Student: Which surface does this 92-residue minibinder cover? Its target is a predicted nucleic acid-binding protein with a PIN domain, from Desulfallaceae.

Target sequence: MDSGAVFALLCRSDKNHAPALAGLRKLQKQRALPVLTNYLLAETHALLSARLGPDAARMWVRHNIWPVERATEEDEKRAREILLSGRGGDCTFTDAVSFAVMERLGVDTAFTFDENFARYGFNTAETV

Starting binder: GGGVLVFRKGAPKEYEEEFKKLSPKDKVIEIAKFWYSMAIYEIFPEDQEISPEEALEELIDEIVEEILENVEGVDPEEVREYLRKKFEKILQ

Backbone model:
Amino acid sequence: MDSGAVFALLCRSDKNHAPALAGLRKLQKQRALPVLTNYLLAETHALLSARLGPDAARMWVRHNIWPVERATEEDEKRAREILLSGRGGDCTFTDAVSFAVMERLGVDTAFTFDENFARYGFNTAETV
Amino acid sequence: GGGVLVFRKGAPKEYEEEFKKLSPKDKVIEIAKFWYSMAIYEIFPEDQEISPEEALEELIDEIVEEILENVEGVDPEEVREYLRKKFEKILQ
Repeated sequence: MDSGAVFALLCRSDKNHAPALAGLRKLQKQRALPVLTNYLLAETHALLSARLGPDAARMWVRHNIWPVERATEEDEKRAREILLSGRGGDCTFTDAVSFAVMERLGVDTAFTFDENFARYGFNTAETV
Repeated sequence: GGGVLVFRKGAPKEYEEEFKKLSPKDKVIEIAKFWYSMAIYEIFPEDQEISPEEALEELIDEIVEEILENVEGVDPEEVREYLRKKFEKILQ
């Protein structure tokens, strides 16, 4: 089962909890700004609800102030191209949308434990 | 896949130069803003052994240390009171 970075931050028993918190603190010291896509916002809420219960998911939505970048129609078209080309490997559609948004915005780094980001060519949390 | 955060584009050096121009008070506000965006991950993890109120006080201690390392001419007690007021609404 794949765990997301936000899930790892909110679940002390997750093996990635300490690395996630340390990574987030590094981002703060660098004055970096985390940003979610609207796809990632929805996926994260669903993951938190399933794994930590609906109250934890609601708490996160209530208190999250990280900006949400809305994927455009062109991002979604590009994401389909990424999936169908095989360039994304076994990434999910949510991952492919993230890749498309990052390409459009010129963002080269993701805070994630998902190895598909590095495979696609982005820097990840362990390299920030 | 899992949760993926998209990192804002920008050179840290340009941000650092803008930060240096800020007054001491505005530097405190800027540091506190970034910590506020992270606060729920310090205060509310599932299975935490300490209360949210205790976690908040530990977080404030750490933010004060960072502020004192990066900002000259500020009173630690005034900074602590500012942080407590800013962050208390997370406990509501």

Tutor: The binder's second helix lies across a largely hydrophobic patch formed by the target's L9, L10, L24, W60 and W66. Binder glutamates meet the target's R25 and R31 nearby, and the binder's first strand reaches the target's V107. All structures and outcomes here are computed by a model, plausible but unverified by measurement. Each round edits the template, meaning the best binder so far.

Student: What is the expected outcome of L5N+Y41I?

Tutor: Predicted binding is much impaired, and the model cannot place the binder reliably. Binder Y41 normally rests against that hydrophobic patch and hydrogen-bonds to the target's W60, whereas L5 only grazes the target's strands. Isoleucine lacks both ring and hydroxyl, making Y41I the likelier cause, though neither edit is isolated. The template stays.

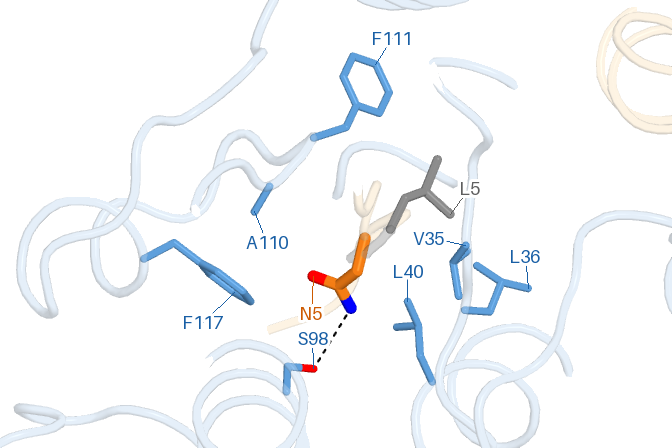
L5N near the target's V35, L36 and F111, with the old side chain gray, the new one orange and target residues blue. Only one of the repeated predictions is pictured each time, with dashes for its possible hydrogen bonds; the description keeps to bonds found in a majority of the models.

Student: Is E17K+F34Y+F44Y predicted to improve, impair or maintain binding?

Tutor: It is predicted to improve binding, so all three edits enter the template. Binder Y34 keeps the phenylalanine's contacts with the target's Q28 and R31, and Y44 still meets the target's M59. Position 17 has no lasting contact before or after. Elsewhere, binder R8 gains a hydrogen bond to the target's T109. Tyrosine may suit these partly polar edges, but no single edit can take the credit.

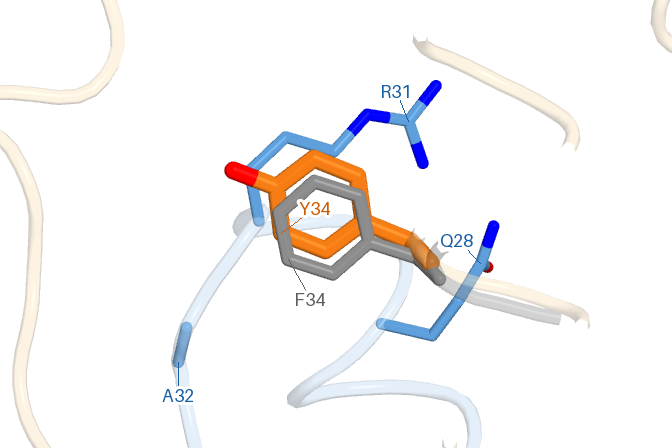
F34Y beside the target's Q28, R31 and A32.

Student: Is V4A+R8L+E30L favourable or unfavourable?

Tutor: Unfavourable, by the prediction, so it is dropped. Binder V4 touches the target's P34, L36, W66 and F111 and pairs backbones with F111; alanine shifts toward the target's A5, V6 and L40. R8L trades hydrogen bonds to the target's Q30 and T109 for nonpolar contacts, while position 30 stays off the interface. Binder L5 also loses its backbone pairing with the target's V35, suggesting a loosened strand.

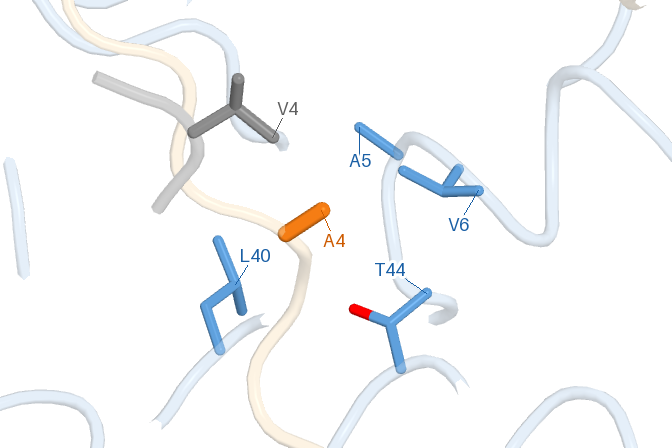
V4A near the target's A5, V6, L40 and T44, with the old binder laid onto the new pose.

Student: Does I63A affect how the binder binds?

Tutor: It seems to: predicted binding improves, and A63 joins the template. Neither residue at this third-helix position holds a contact with the target. Binder Y34 now reaches the target's L33, and E66 hydrogen-bonds to the target's Q28, while Y15 loses a hydrogen bond to the target's R31 and Q48 slips from the target's R12. The smaller side chain may let the helices settle differently.

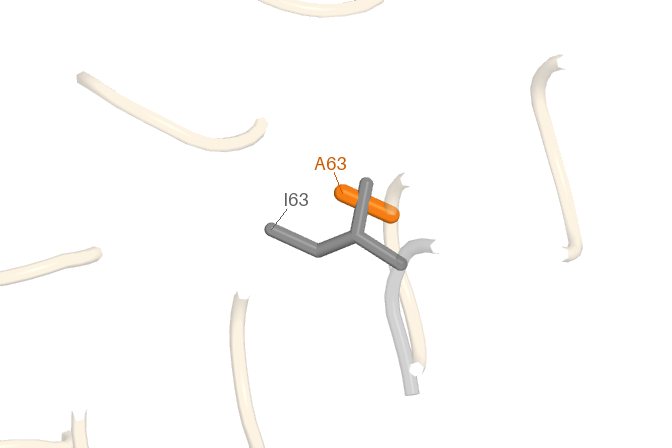
I63A, with no target residue close enough to draw.

Student: How is F7K+M38L expected to compare with that template?

Tutor: Binding is expected to improve, and both edits carry forward. Binder K7 keeps the backbone hydrogen bonds to the target's L33 and the contact with V35, but gives up the ring's contacts with L105 and V107. Binder L38 meets the target's L24, R25 and Q28 just as methionine does, and Y34 adds the target's A32. These contacts don't clearly explain the gain, although an aromatic at position 7 appears dispensable.

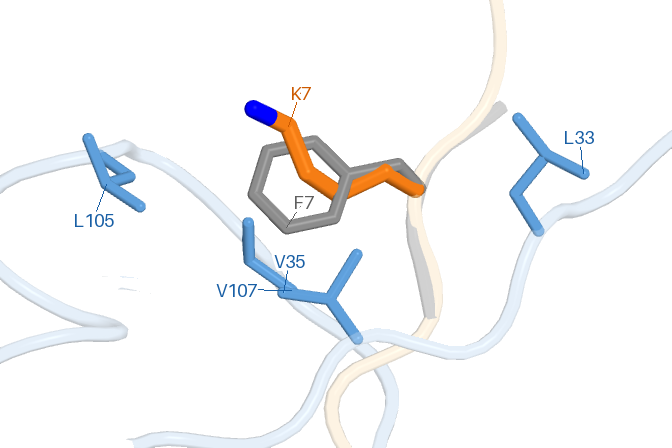
F7K among the target's L33, V35, L105 and V107.

Student: What is your estimate for Y15F+Q48L+E62D?

Tutor: It is predicted to impair binding, so the template stands. Binder F15 still lies against the target's R31, L48 makes fuller contact with the target's R12 than glutamine does, and D62 keeps the salt bridge to the target's R25. With the contacts preserved or extended, they offer no clear reason for the loss.

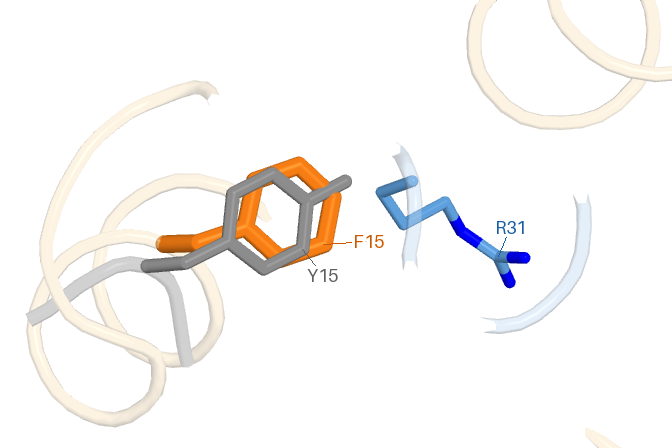
Y15F beside the target's R31.

Student: Would I31V+Y41F+E66A be favourable?

Tutor: It is predicted to be strongly unfavourable and is discarded. Binder F41 covers the same patch as tyrosine but cannot hydrogen-bond to the target's W60. A66 loses both the salt bridge to the target's R31 and the hydrogen bond to Q28. Position 31 of the binder only brushes the target either way. The missing polar bonds plausibly explain the drop, though their shares are unknown.

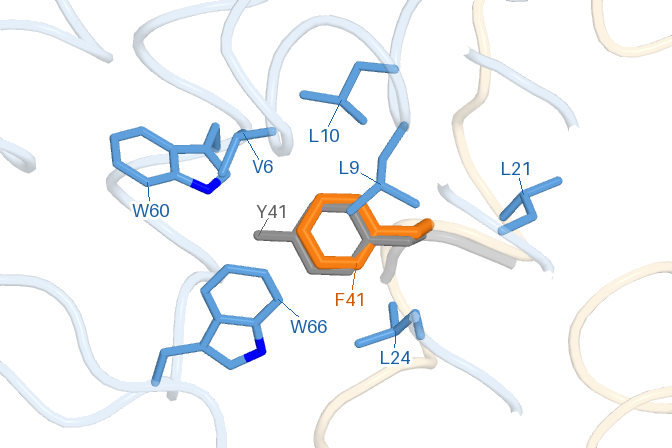
Y41F among the target's L9, L10, L24, W60 and W66.

Student: Does E66D on its own change binding?

Tutor: It doesn't appear to in the model, and the template keeps E66. Aspartate is shorter but still forms the salt bridge to the target's R31 and the hydrogen bond to Q28. I infer that this site tolerates either length of acidic side chain.

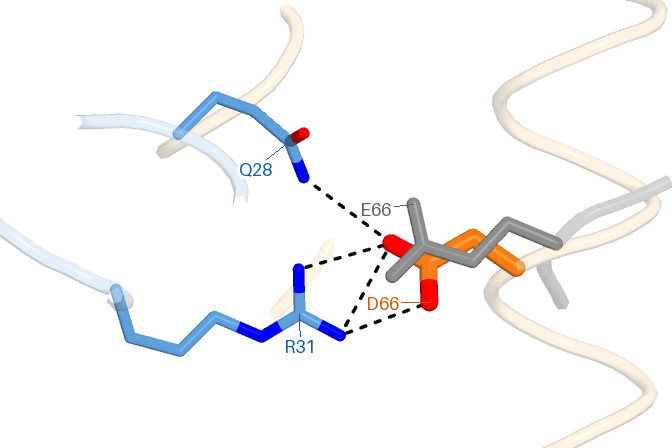
E66D beside the target's Q28 and R31.

Student: What outcome is expected from F19L+L68M?

Tutor: Computed binding is impaired relative to the template, which stays. These positions, in the binder's first and third helices, have no sustained target contact before or after, so the interface doesn't explain the result. The edits may disturb the binder's own packing.

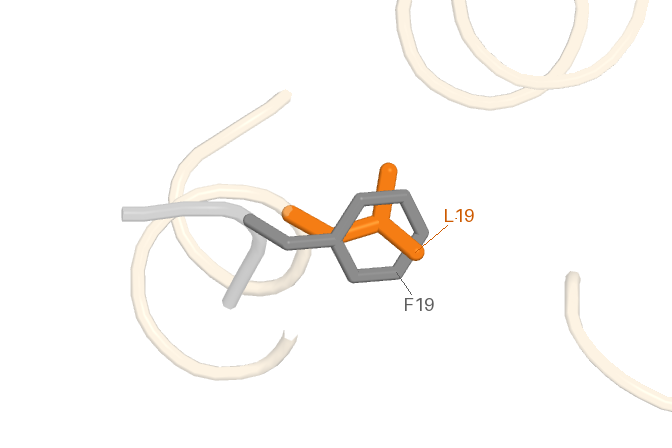
F19L, with no target residue near enough to show.

Student: Would V4W+I40L+E46L be expected to improve, impair or maintain binding?

Tutor: It is expected to impair binding severely and is set aside. Binder W4 keeps the backbone pairing with the target's F111 and spreads onto its M1, V6, L36 and L40. Binder L40 touches the target's H63 as isoleucine does. L46 adds bonding to the backbone of the target's L10 and a contact with L52, while binder P45 leaves the target's R12. A crowded tryptophan or the lost charge could be responsible; extra contacts alone guarantee nothing.

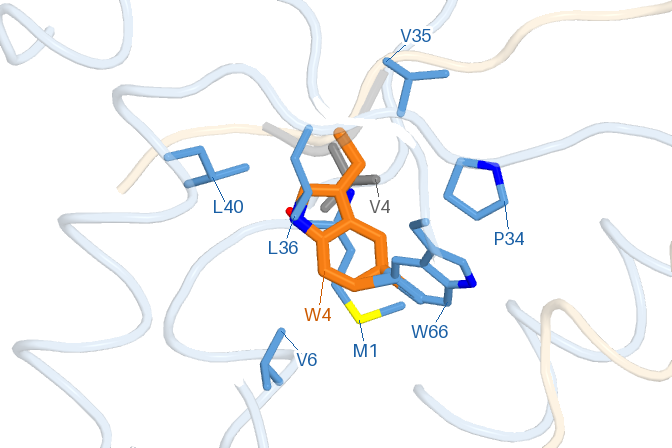
V4W among the target's M1, V6, P34, L36, L40 and W66.

Student: Is G10L favourable or unfavourable?

Tutor: Neither; the prediction looks neutral, and glycine stays. This binder loop position has no persistent target contact with either residue, so leucine presumably has nothing there to bury against. Binder Y34 loses its contact with the target's A32 at no evident cost.

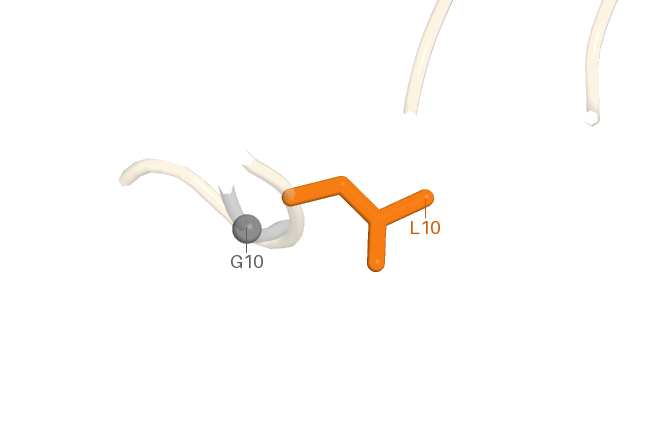
G10L, with no target residue within drawing range.

Student: Does L5M+V6Q+Y34F affect binding?

Tutor: It seems to: modelled binding weakens, so none is kept. Binder M5 retains the target's V35 and M102 and adds V101, while F34 keeps tyrosine's contacts. Binder Q6 still pairs with the target's T109 but loses valine's contacts with A110 and F111. A polar amide may fit that nonpolar spot poorly, and valine generally suits strands better, though the edit is not isolated.

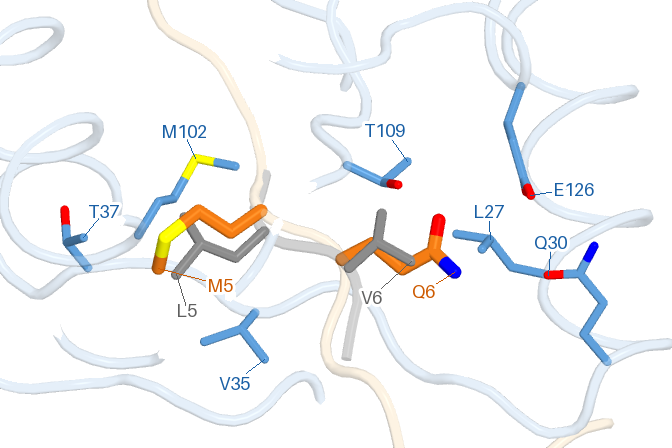
L5M and V6Q near the target's L27, V35, M102 and T109.

Student: How should G1R+L38F+E62D fare against the template?

Tutor: Binding is expected to suffer, and the template holds. Like glycine, binder R1 only skims the target, despite the acidic E43, D95 and D114 there. Binder F38 keeps the target's L24 and Q28 but loses R25, and D62 this time forms no salt bridge to R25. Since aspartate makes that bridge in the earlier round, length alone cannot explain its absence; the bulkier ring may shift the neighbourhood.

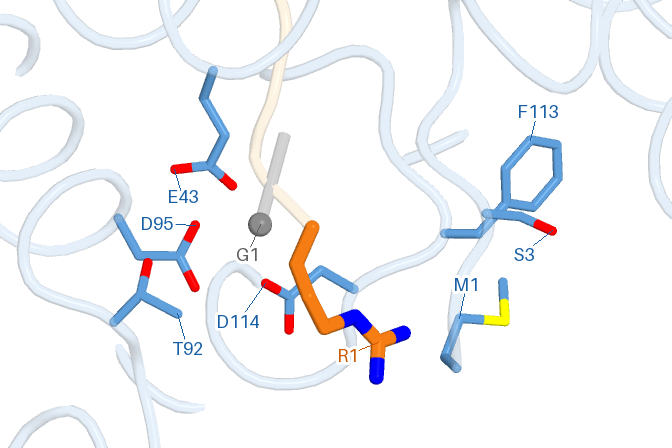
G1R near the target's E43, D95 and D114.

Student: Can you estimate the effect of F19L+E66D?

Tutor: It is predicted to impair binding and is not adopted. Binder D66 again holds the target's Q28 and R31, and position 19 stays clear of the target. Because E66D alone looks neutral and both designs with F19L fare worse, F19L is the probable cause, perhaps because the larger ring supports the binder's fold.

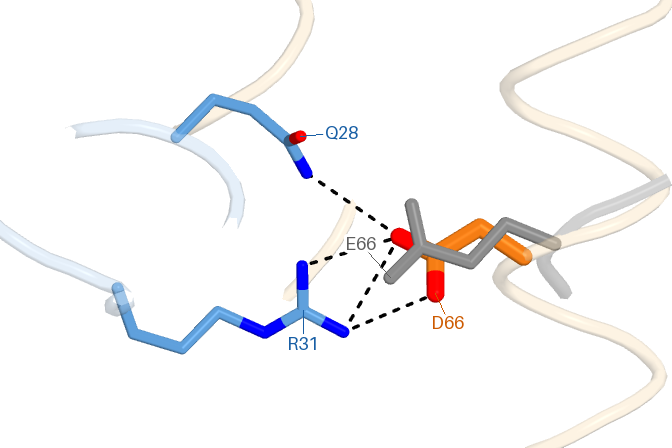
E66D with the target's Q28 and R31.

Student: Is G3K+S37M+Y41I favourable for binding?

Tutor: The prediction is very unfavourable, with no dependable placement of the binder, so the template remains. There, binder G3 sits lightly against the target's F111 and T112, S37 has a backbone hydrogen bond with the target's W66, and Y41 covers the hydrophobic patch. Larger residues at 3 and 37 might crowd the site, but Y41I is common to this and the earlier loss of the pose.

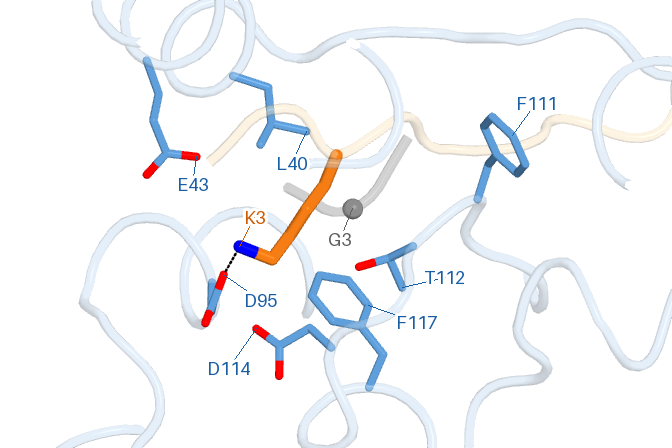
G3K near the target's E43, D95, F111, T112 and D114.

Student: Does I40D+Y41R make a difference?

Tutor: It seems to: predicted binding weakens drastically, and the binder's position becomes uncertain. The pair is dropped. It replaces binder I40, against the target's H63, and Y41, against its leucines and tryptophans, with charged residues. Burying charges on so nonpolar a surface would probably be costly.

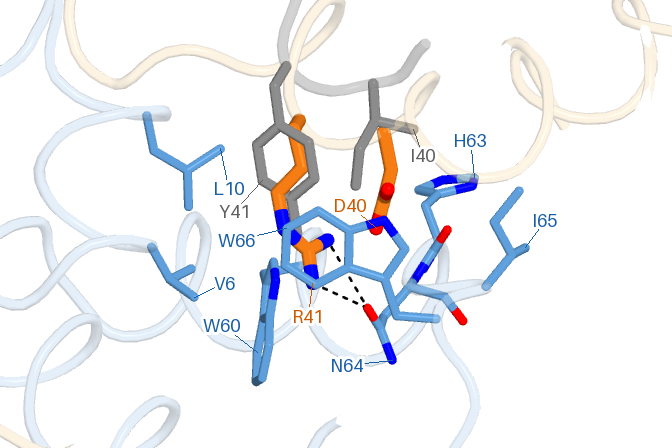
Y41R and I40D near the target's L10, W60, H63 and W66.

Student: What is expected of Y15F alone?

Tutor: Modelled binding is impaired, so Y15 stays. Both rings lie against the target's R31, and binder Y34 loses the target's A32, a change that looks harmless with G10L. The template shows no steady hydrogen bond from Y15 to the target, so the contacts leave the hydroxyl's benefit unexplained. This edit may also account for some of the loss with Y15F+Q48L+E62D.

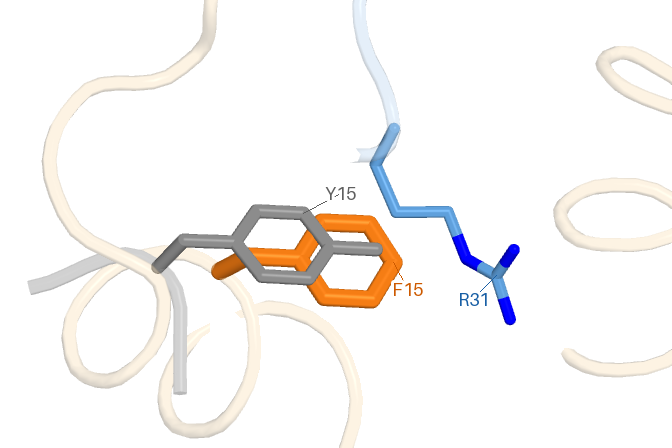
Y15F against the target's R31.

Student: Is G3S+L5G predicted to improve, impair or maintain binding?

Tutor: It is expected to impair binding, leaving the template unchanged. Binder S3 gains hydrogen bonds to the target's M1, D2 and S98. G5 keeps the backbone pairing with the target's V35 but has no side chain to touch V35 or M102, and binder V4 moves off the target's P34 and W66. Glycine's flexibility may loosen the strand, though the two edits cannot be separated.

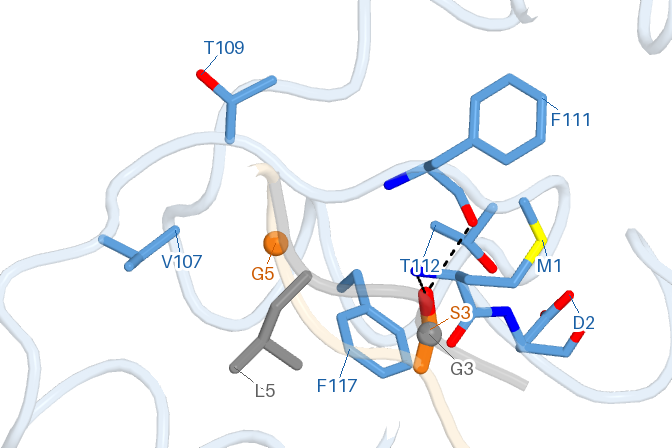
L5G and G3S near the target's M1, D2, T109, F111 and T112.

Student: Which design is best overall?

Tutor: The template carrying F7K+E17K+F34Y+M38L+F44Y+I63A. It is predicted to bind far better than the starting binder, with a confidently modelled interface.

Final binder: GGGVLVKRKGAPKEYEKEFKKLSPKDKVIEIAKYWYSLAIYEIYPEDQEISPEEALEELIDEAVEEILENVEGVDPEEVREYLRKKFEKILQ

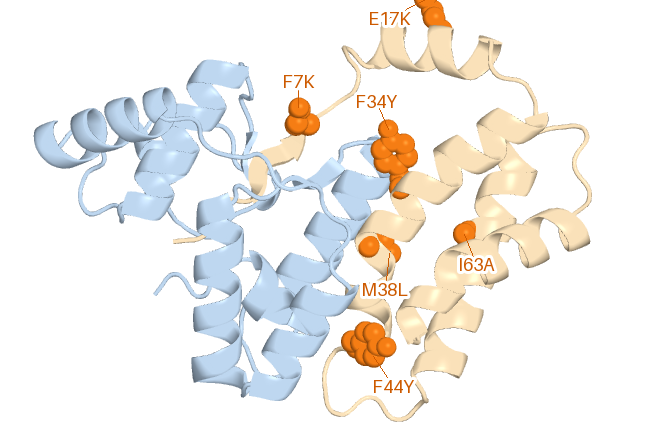
The whole final complex, with the target pale blue, the binder pale orange and side chains that differ from the start as orange spheres.

Student: So what does this target want from a binder?

Tutor: The predictions favour tyrosine at binder position 41, with its ring on the target's L9, L10, L24, W60 and W66 and its hydroxyl bonded to W60. Every design replacing it fares far worse, although always alongside other edits. Around it, the best design places nonpolar L38 against the target's L24, I40 against H63, and Y44 against M59 and H63.

They also favour a binder strand paired with the target's L33, V35, T109 and F111, carrying modest hydrophobic side chains at V4, L5 and V6, followed by K7 and a hydrogen-bonding R8. The target's R25 is met by the acidic E42 and E62, and its R31 by Y15, Y34 and either acid at position 66.

Away from the interface, the predictions prefer alanine at binder position 63 and probably phenylalanine at 19. They argue against removing the hydroxyl of Y15 and, less directly, against charges at 40 and 41, losing the acid at 66, or making the strand's hydrophobic residues tiny, polar or very bulky.